# Mutating an antibody Fv against a GrdX family protein

The target is a GrdX family protein from Bacillota.

Target sequence: MIITNNDWVYQKFKDSCNVLFIKGSYRDVLVKVRDKIQEGHELLTHPLSSSLKPNETPYKSIIISENKGTLNFDSVYIIENSIMSYDKFNKNKLINLTDKIIEDFKLIDLTVLESALDI

Starting Fv, with heavy chain (HC) and light chain (LC) each numbered sequentially: VH: QVQLVQSGAEVKKPGASVKVSCKASGYTFTSRNINWVRQATGQGLEWMGGMQPKSGLTGYAQKFQGRVTMTTNTAISTAYMELSSLRSEDTAVYYCVRPIRLFVKSSPDANLNPWGQGTLVTVSS VL: QSVLTQPPSASGTPGQRVTISCSGSSSINWRGGVSWYQQLPGTAPKLLIYSYDKRPSGVPDRFSGSKSGTSASLAIGGLQSEDEADYYCAAADMEDPARRVFGGGTRLTVL

The two are predicted to dock like this:
């Protein structure tokens, strides 16, 4: 299942994958993923980009398991630490978001997601 | 039908370079990644690297960093792998492969993870 | 040394069930799943199993896979002479999802 606030990801994969579109911030995506992990889903991709800090982009796509299981402690640890890191970096966020910059961030997120989908 | 067709076998001397081509057909070339995997005679599979044709994004195994370059010509749906400073231990069959896509609603057909037929590269003096 | 460890060989007689293991460290993205490839002599590898236990269409149901922590297993039930091949597990790196790791391979002999 793909959880994303990136409409380019939603439009590309909505017919071939389970995609949950979040009308909201990067943080809203993280919180939704946390709630899904508490329901028994496993985190399959990392919630934070190694190439961009969470305060440098408004867009994120995350993959979780389709099936529920017992609570996965490693997923809980990773998502909670990711939310904490996001909150630390976002208290000083100032970005002028032109249409070109927005498109570049959407493309970067899509590119990273596509690399994680092709194994 | 989805297919990857590679260039023919090559014989090289130590210190030379080789460039293997991989022509894709039966799908939109820029929509999927291409990986390169090699196999020395009687040995296992070794991932060399991969690339995303749409963006030009590449990732190389540490062992090959600095010697390998992966490129594409999207106009002819062709991927390339170039390995420089060849040594005798680079003698292998080189494969291009389109990885499977995970997390799809329907199970993939095994034919949607095609491997090229392989290209034997022999490095000898 | 391969980061994914497989036994170098396995054997069985026709009709038996054979299991091939694949184990490794936390450097492997075990949540991303394990795939299994069959390589018949003189041919390119072919996908048998993805995401630990899923078969692509066209793969017989006598091939199955399982997960256990930082390990995976391929099982071949009802062993046939045409199953004589090399078998490889593969997974993604934990830190770079584009990076792939193959196991060292297992040569299966059908006696």
């Amino acid at each position: 299942m793909i959880i994303t606030n990136n409409d380019w990801v939603y439009q590309k994969f909505k017919d071939s994958c389970n995609v949950l579109f979040i009308k909201g911030s990067y943080r809203d995506v993280l919180v939704k993923v946390r709630d899904k992990i508490q329901e028994g889903h496993e985190l399959l991709t990392h919630p934070l980009s190694s190439s961009l800090k969470p305060n440098e982009t408004p867009y994120k796509s995350i993959i979780i398991s389709e099936n529920k299981g017992t609570l996965n402690f490693d997923s809980v640890y990773i998502i909670e630490n990711s939310i904490m890191s996001y909150d630390k970096f976002n208290k000083n966020k100032l970005i002028n978001l032109t249409d070109k910059i927005i498109e570049d961030f959407k493309l970067i997120d899509l590119t990273v997601l596509e690399s994680a989908l092709d194994i | 039908q989805v297919q990857l067709v590679q260039s023919g076998a090559e014989v090289k001397k130590p210190g030379a370079s080789v460039k293997v081509s991989c022509k894709a057909s039966g799908y939109t070339f820029t929509s999927r990644n291409i990986n390169w995997v090699r196999q020395a005679t009687g040995q296992g599979l070794e991932w060399m690297g991969g690339m995303q044709p749409k963006s030009g994004l590449t990732g190389y195994a540490q062992k090959f960093q600095g010697r390998v370059t992966m490129t594409t010509n999207t106009a002819i749906s062709t991927a390339y792998m170039e390995l420089s400073s060849l040594r005798s231990e680079d003698t292998a069959v080189y494969y291009c492969v389109r990885p499977i896509r995970l997390f799809v609603k329907s199970s993939p057909d095994a034919n949607l993870n095609p491997w090229g037929q392989g290209t034997l590269v022999t490095v000898s003096s | 040394q391969s980061v994914l460890t497989q036994p170098p060989s396995a054997s069985g007689t026709p009709g038996q069930r054979v299991t091939i293991s694949c184990s490794g460290s936390s450097s492997i993205n075990w949540r991303g799943g394990v795939s299994w490839y069959q390589q018949l002599p003189g041919t390119a590898p072919k996908l048998l199993i993805y995401s630990y236990d899923k078969r692509p269409s066209g793969v017989p149901d006598r091939f199955s896979g399982s997960k256990s922590g930082t390990s995976a297993s391929l099982a071949i039930g009802g062993l046939q002479s045409e199953d004589e091949a090399d078998y490889y597990c593969a997974a993604a790196d934990m830190e770079d999802p584009a990076r792939r790791v193959f196991g060292g391979g297992t040569r299966l002999t059908v006696l």

All structures and changes in binding described here come from computation, not measurement.

## Round 1: HC Ile100→Phe/Arg101→Phe/LC Arg100→Tyr

HC Ile100→Phe/Arg101→Phe/LC Arg100→Tyr is predicted to bind far worse than the baseline, the best design so far and here the starting Fv. In CDR-H3, HC Ile100 makes a backbone hydrogen bond with target Ile119, and HC Arg101 forms a salt bridge with target Asp118. LC Arg100, in CDR-L3, lies against target Ile119. The three aromatic replacements remove two positive charges and may crowd this site. The variant has no reliable pose, so its contacts are unknown.

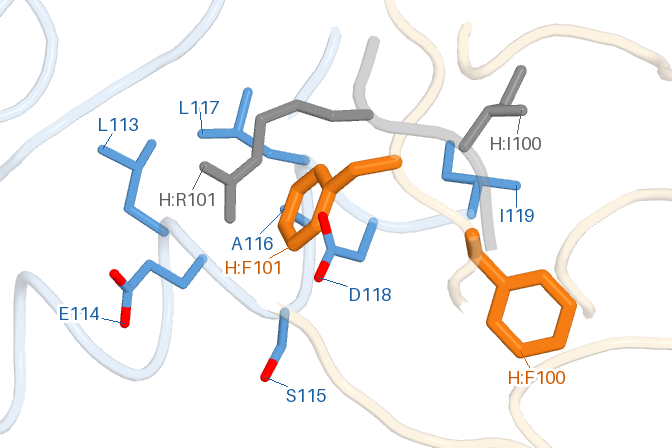
HC Arg101→Phe/Ile100→Phe overlaid on the baseline pose near target Leu113 to Ile119, with old side chains gray, new ones orange and target residues blue. The close-ups each come from a single predicted structure, whose polar contacts are dashed; only those that persist from model to model count as bonds in the text.

## Round 2: HC Leu102→Phe/LC Arg100→Ile

All told, HC Leu102→Phe/LC Arg100→Ile is expected to bind much more weakly. HC Leu102 pairs its backbone with target Leu117, and both original residues touch target Ile119. A bulkier ring or the lost charge could upset this arrangement, but the variant's placement is too uncertain to say which.

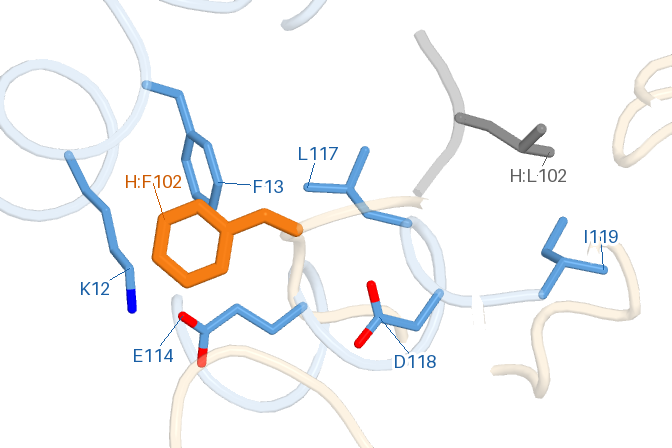
HC Leu102→Phe overlaid on the baseline pose near target Leu117, Asp118 and Ile119.

## Round 3: HC Ile100→Thr/Leu102→Ile/Phe103→Leu

HC Ile100→Thr/Leu102→Ile/Phe103→Leu yields a far looser binder in the prediction. HC Phe103 normally rests against target Leu44, Ile63 and Leu117, a hydrophobic patch that leucine may fill less well. The other two mutations alter residues whose backbones pair with the target. No dependable pose emerges.

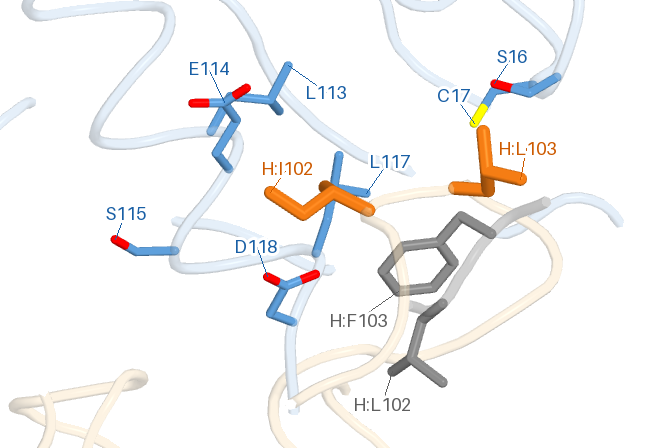
HC Phe103→Leu/Leu102→Ile overlaid on the baseline pose near target Leu113, Leu117 and Asp118.

## Round 4: LC Arg31→Gly/Arg100→Leu

With LC Arg31→Gly/Arg100→Leu, the Fv is predicted to grip the target much less firmly. LC Arg31, in CDR-L1, contacts target Leu43 and Leu44 and forms a salt bridge with target Asp74. Glycine removes that side chain, while leucine removes the charge beside target Ile119. The resulting complex is too uncertain to separate the effects.

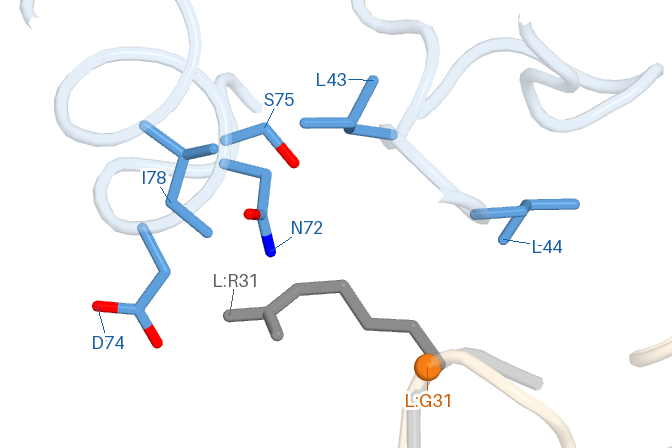
LC Arg31→Gly overlaid on the baseline pose near target Leu43, Leu44 and Asp74.

## Round 5: HC Val104→Thr/Lys105→Leu

Given HC Val104→Thr/Lys105→Leu, the Fv is expected to bind far worse. Both CDR-H3 residues lie by target Ser16 and Cys17: the valine only grazes them, while the lysine packs against them and bonds to Ser16 through its backbone. Leucine could in principle keep that bond, so the old contacts do not readily explain the loss of a credible pose.

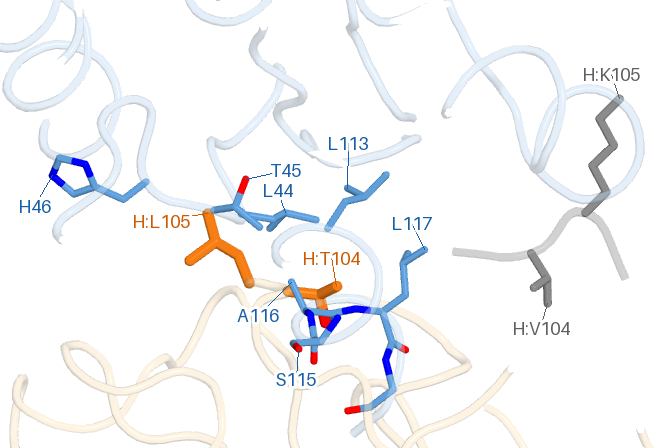
HC Lys105→Leu/Val104→Thr overlaid on the baseline pose, with target Leu44 to His46 and Ser115 to Asp118.

## Round 6: HC Arg101→Asn/Phe103→Tyr

The computed binding of HC Arg101→Asn/Phe103→Tyr falls far below the baseline's. Asparagine cannot form the salt bridge with target Asp118, and tyrosine brings a hydroxyl to a ring that sat among hydrophobic target residues. Either could be costly, though the new contacts cannot be trusted.

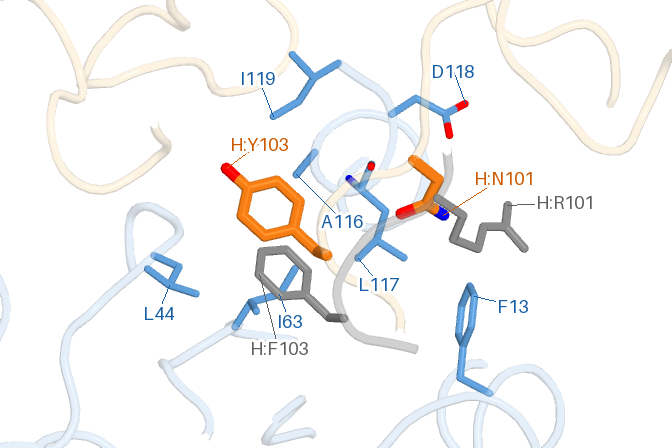
HC Phe103→Tyr/Arg101→Asn with target Leu44, Ile63, Leu117 and Asp118.

## Round 7: HC Arg101→Gln/Phe103→Leu/LC Arg100→Thr

Overall, HC Arg101→Gln/Phe103→Leu/LC Arg100→Thr binds much more weakly in the model. Glutamine reaches farther than asparagine but still offers target Asp118 no charge. The ring against target Ile63 and the arginine beside target Ile119 also disappear, and no convincing pose remains.

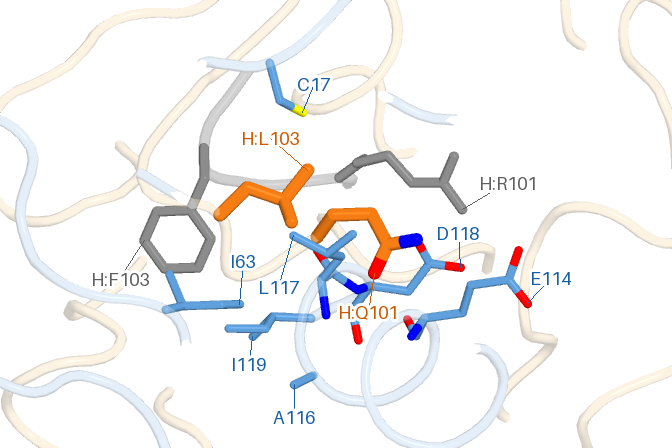
HC Phe103→Leu/Arg101→Gln overlaid on the baseline pose near target Ile63, Leu117 and Asp118.

## Round 8: HC Arg32→His/Lys54→Trp

HC Arg32→His/Lys54→Trp gives a far looser predicted binder. Replacing HC Lys54, in CDR-H2, removes a like charge near target Lys12, but introduces a large ring. In CDR-H1, a mostly neutral histidine replaces another salt-bridge partner of target Asp118. These costs may outweigh any relief of repulsion, although the variant cannot be placed reliably.

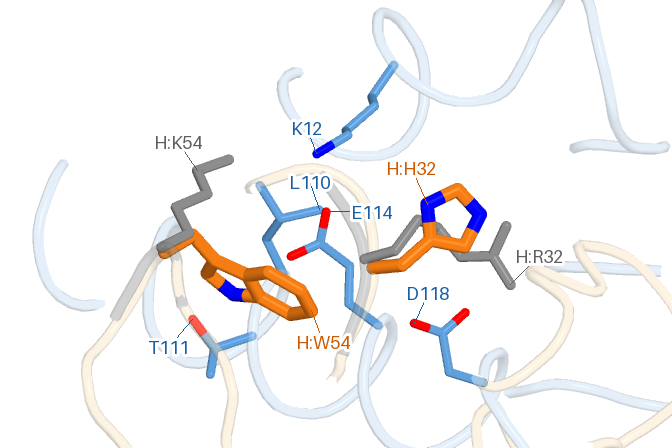
HC Lys54→Trp/Arg32→His overlaid on the baseline pose near target Lys12, Glu114 and Asp118.

## Round 9: HC Gln52→Asn/Pro99→Ala/LC Ala98→Leu

HC Gln52→Asn/Pro99→Ala/LC Ala98→Leu is expected to hold the target much less firmly. HC Gln52 only brushes target Thr111, Glu114 and Ser115, and LC Ala98 has no consistent contact. HC Pro99, however, sits against target Asp118 and Ile119, and its ring may help shape CDR-H3. It is a plausible suspect, but the variant offers no trustworthy pose to inspect.

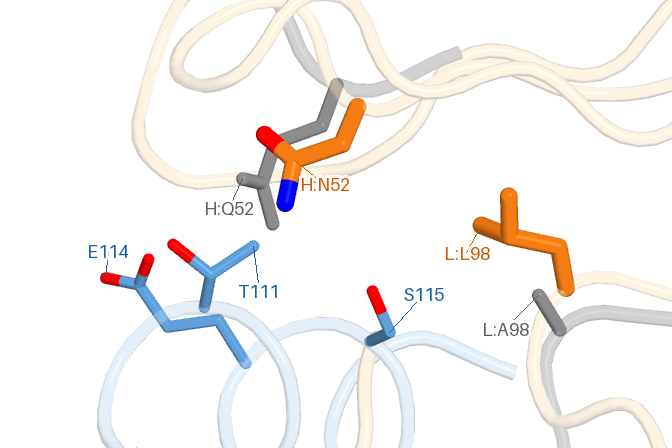
HC Gln52→Asn/LC Ala98→Leu overlaid on the baseline pose near target Thr111, Glu114 and Ser115.

## Round 10: HC Gln52→Asn/LC Gly32→Leu

If the Fv carries HC Gln52→Asn/LC Gly32→Leu, it is predicted to bind far better. The shorter amide of HC Asn52, in CDR-H2, turns glancing contacts into packing against target Thr111 and a hydrogen bond to target Glu114. In CDR-L1, leucine reaches target Ala116, where glycine only skimmed target Ile119.

Elsewhere, HC Ser55 gains a hydrogen bond to target Thr111, and HC Lys54 is no longer close to target Lys12, although LC Lys67 loses its salt bridge with target Glu42. Both mutations seem to improve the fit against the target helix, and both enter the baseline.

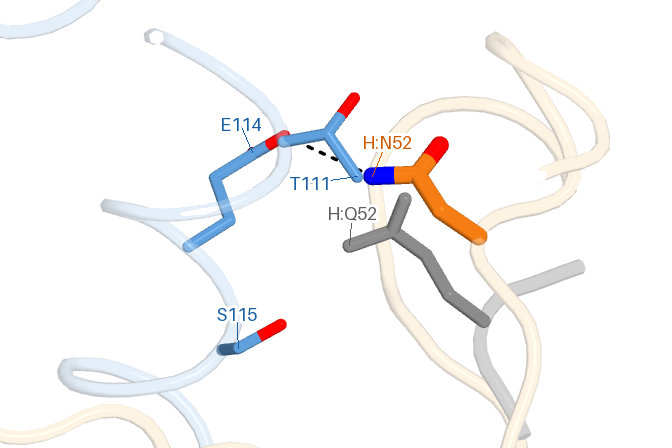
HC Gln52→Asn with target Thr111, Glu114 and Ser115.

## Round 11: HC Arg101→Lys/LC Ala98→Leu

Against the new baseline, HC Arg101→Lys/LC Ala98→Leu is predicted to bind better. HC Arg101 has salt bridges with target Glu114 and Asp118 in that baseline, but also lies near the like charge of target Lys12. Lysine stays positive and avoids this encounter, though it only lightly touches target Leu117 and Asp118.

LC Leu98, in CDR-L3, packs against target Ser115, which alanine hardly reached. HC Asn33 gains a hydrogen bond to that serine, and HC Asn52 switches its bond there from target Glu114. A closer fit around the serine may offset the lost salt bridges. Both mutations are kept.

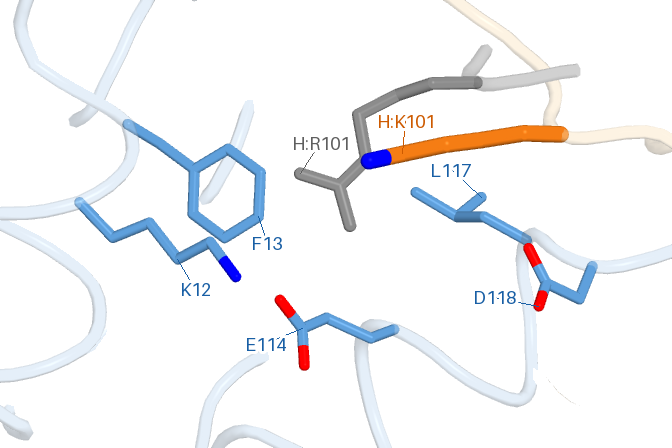
HC Arg101→Lys with target Lys12, Phe13, Glu114 and Asp118.

## Round 12: HC Asn52→Gln/LC Glu95→Ile

On balance, HC Asn52→Gln/LC Glu95→Ile is computed to bind much more weakly. Glutamine retains the contacts with target Thr111 and Ser115, while LC residue 95, in CDR-L3, trades target His46 for Ser50. HC Lys54 loses its packing against target Leu107 and Thr111, which may reflect a displaced CDR-H2. With other contacts gained, the size of the drop is not fully explained.

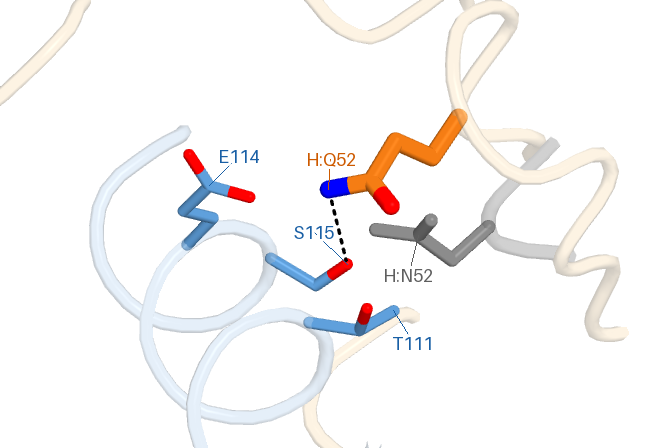
HC Asn52→Gln with target Thr111, Glu114 and Ser115.

## Round 13: LC Arg31→Gly/Pro97→Glu/Leu98→Phe

LC Arg31→Gly/Pro97→Glu/Leu98→Phe yields a tighter predicted binder. In CDR-L3, Glu97 keeps proline's contacts with target Val112 and Ala116 and adds hydrogen bonds to target Ser49, Ser50 and Ser51. A carboxylate suits this loop, which offers hydroxyl and backbone donors. LC Phe98 continues to cover target Ser115.

LC Gly31 gives up the arginine's salt bridge, by now with target Glu42, so that side chain appears dispensable in this setting. The new hydrogen bonds are a likely source of the gain, though no mutation is tested alone. All three join the baseline.

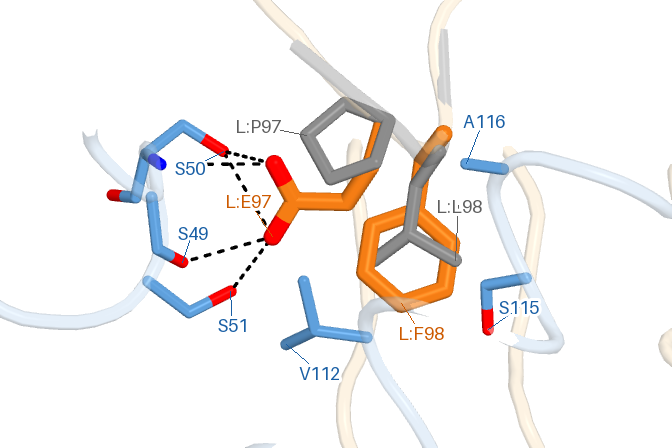
LC Pro97→Glu/Leu98→Phe with target Ser49 to Ser51, Val112, Ser115 and Ala116.

## Round 14: HC Ser106→Ala/LC Leu32→Gly

HC Ser106→Ala/LC Leu32→Gly leaves the modelled Fv with a far weaker grip. HC residue 106 has no lasting target contact in either form. LC Leu32 now packs against target Ile119, which glycine scarcely reaches, and HC Ser55 also loses its hydrogen bond to target Thr111. Together with round 10, this suggests that the leucine helps seat the Fv.

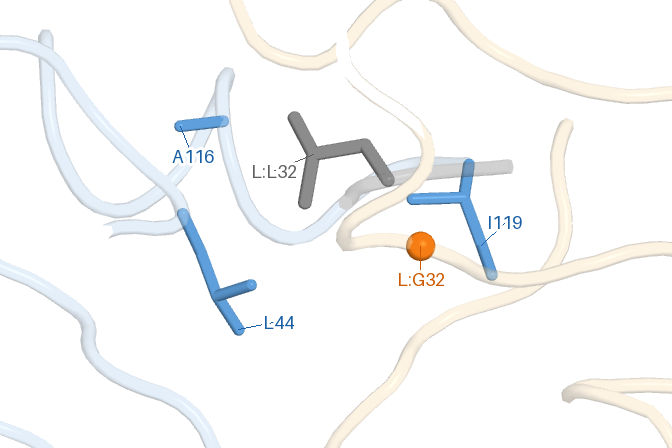
LC Leu32→Gly with target Leu44, Ala116 and Ile119.

## Round 15: HC Ile100→Met/Phe103→Leu/LC Leu32→Phe

Given HC Ile100→Met/Phe103→Leu/LC Leu32→Phe, the Fv will likely bind far worse, according to the prediction. Two side chains against target Ile119 change shape, and the ring on target Leu44, Ile63 and Leu117 is removed. No reliable pose results. All three replacements are hydrophobic, suggesting that shape matters as well as hydrophobicity.

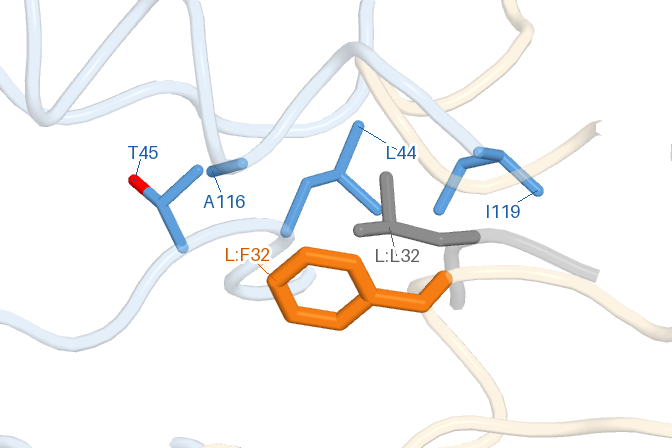
LC Leu32→Phe overlaid on the baseline pose near target Leu44, Ala116 and Ile119.

## Round 16: LC Asn29→Pro/Arg100→Phe

LC Asn29→Pro/Arg100→Phe is predicted to bind much worse than the baseline. In CDR-L1, proline loses asparagine's hydrogen bond to the backbone of target Leu44. LC Phe100 touches target Ile119 but cannot replace arginine's bonds to the backbone of target Ser115 and Asp118. The pose shifts and HC Asn52 loses its hydrogen bonds, suggesting that one or both original residues anchor the Fv.

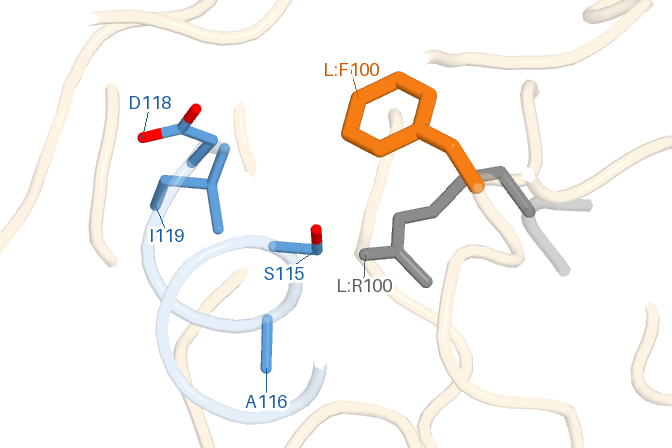
LC Arg100→Phe with target Ser115, Ala116, Asp118 and Ile119.

## Round 17: HC Ser55→Gly/Leu57→Pro/Pro99→Ala

Taken together, HC Ser55→Gly/Leu57→Pro/Pro99→Ala greatly weakens predicted binding and leaves the pose unresolved. Glycine removes the hydroxyl available to target Thr111, while proline replaces the leucine against target Ser51 and may distort CDR-H2. HC Pro99→Ala recurs from round 9, whose other mutations each appeared later in improved designs, adding to the suspicion that this proline matters.

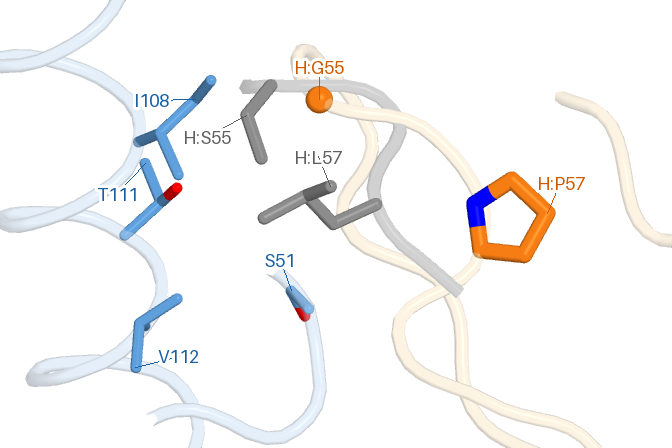
HC Leu57→Pro/Ser55→Gly overlaid on the baseline pose near target Ser51, Thr111 and Val112.

## The resulting design

The best design is that of round 13, predicted to bind far better than the starting Fv and with a confidently modelled interface. It carries HC Gln52→Asn/Arg101→Lys and LC Arg31→Gly/Gly32→Leu/Pro97→Glu/Ala98→Phe.

Final sequence: VH: QVQLVQSGAEVKKPGASVKVSCKASGYTFTSRNINWVRQATGQGLEWMGGMNPKSGLTGYAQKFQGRVTMTTNTAISTAYMELSSLRSEDTAVYYCVRPIKLFVKSSPDANLNPWGQGTLVTVSS VL: QSVLTQPPSASGTPGQRVTISCSGSSSINWGLGVSWYQQLPGTAPKLLIYSYDKRPSGVPDRFSGSKSGTSASLAIGGLQSEDEADYYCAAADMEDEFRRVFGGGTRLTVL

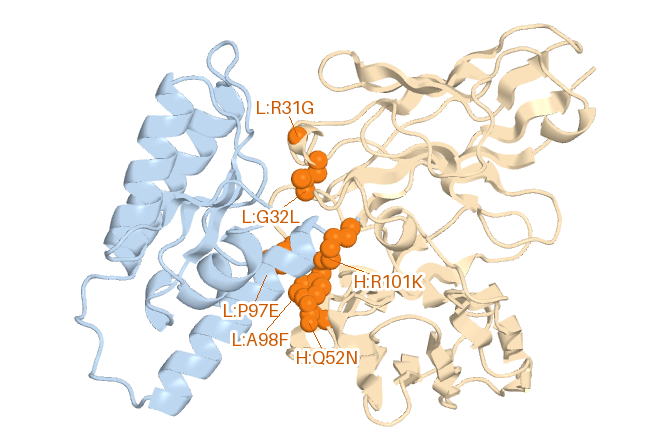
The whole final complex, with the target pale blue, the binder pale orange and side chains that differ from the start as orange spheres.

## What this target wants from a binder

The predictions favor a binder that encloses target residues 111 to 119, though mutations made in groups leave each position's role an inference. HC Ile100 and Leu102 pair their backbones with target Ile119 and Leu117, supported by HC Pro99. HC Phe103 covers the hydrophobic patch at target Leu44, Ile63 and Leu117, and LC Leu32 supplies aliphatic packing against target Ile119.

Polar contacts need suitable partners. A positive residue is favored at HC 101, where lysine forms a salt bridge with target Asp118 in the final model, and arginine at LC 100 donates hydrogen bonds to the target backbone. Short polar side chains, HC Asn33, Asn52 and Ser55, serve target Thr111 and Ser115, with leucine or phenylalanine at LC 98 covering the latter. Glutamate at LC 97 suits the target's loop of three serines.

The predictions argue against neutralizing HC 101 or LC 100, replacing HC Pro99 or Phe103, or adding aromatic bulk at HC 100 and 102. Not every salt bridge needs preserving, however: the favored design does without LC Arg31.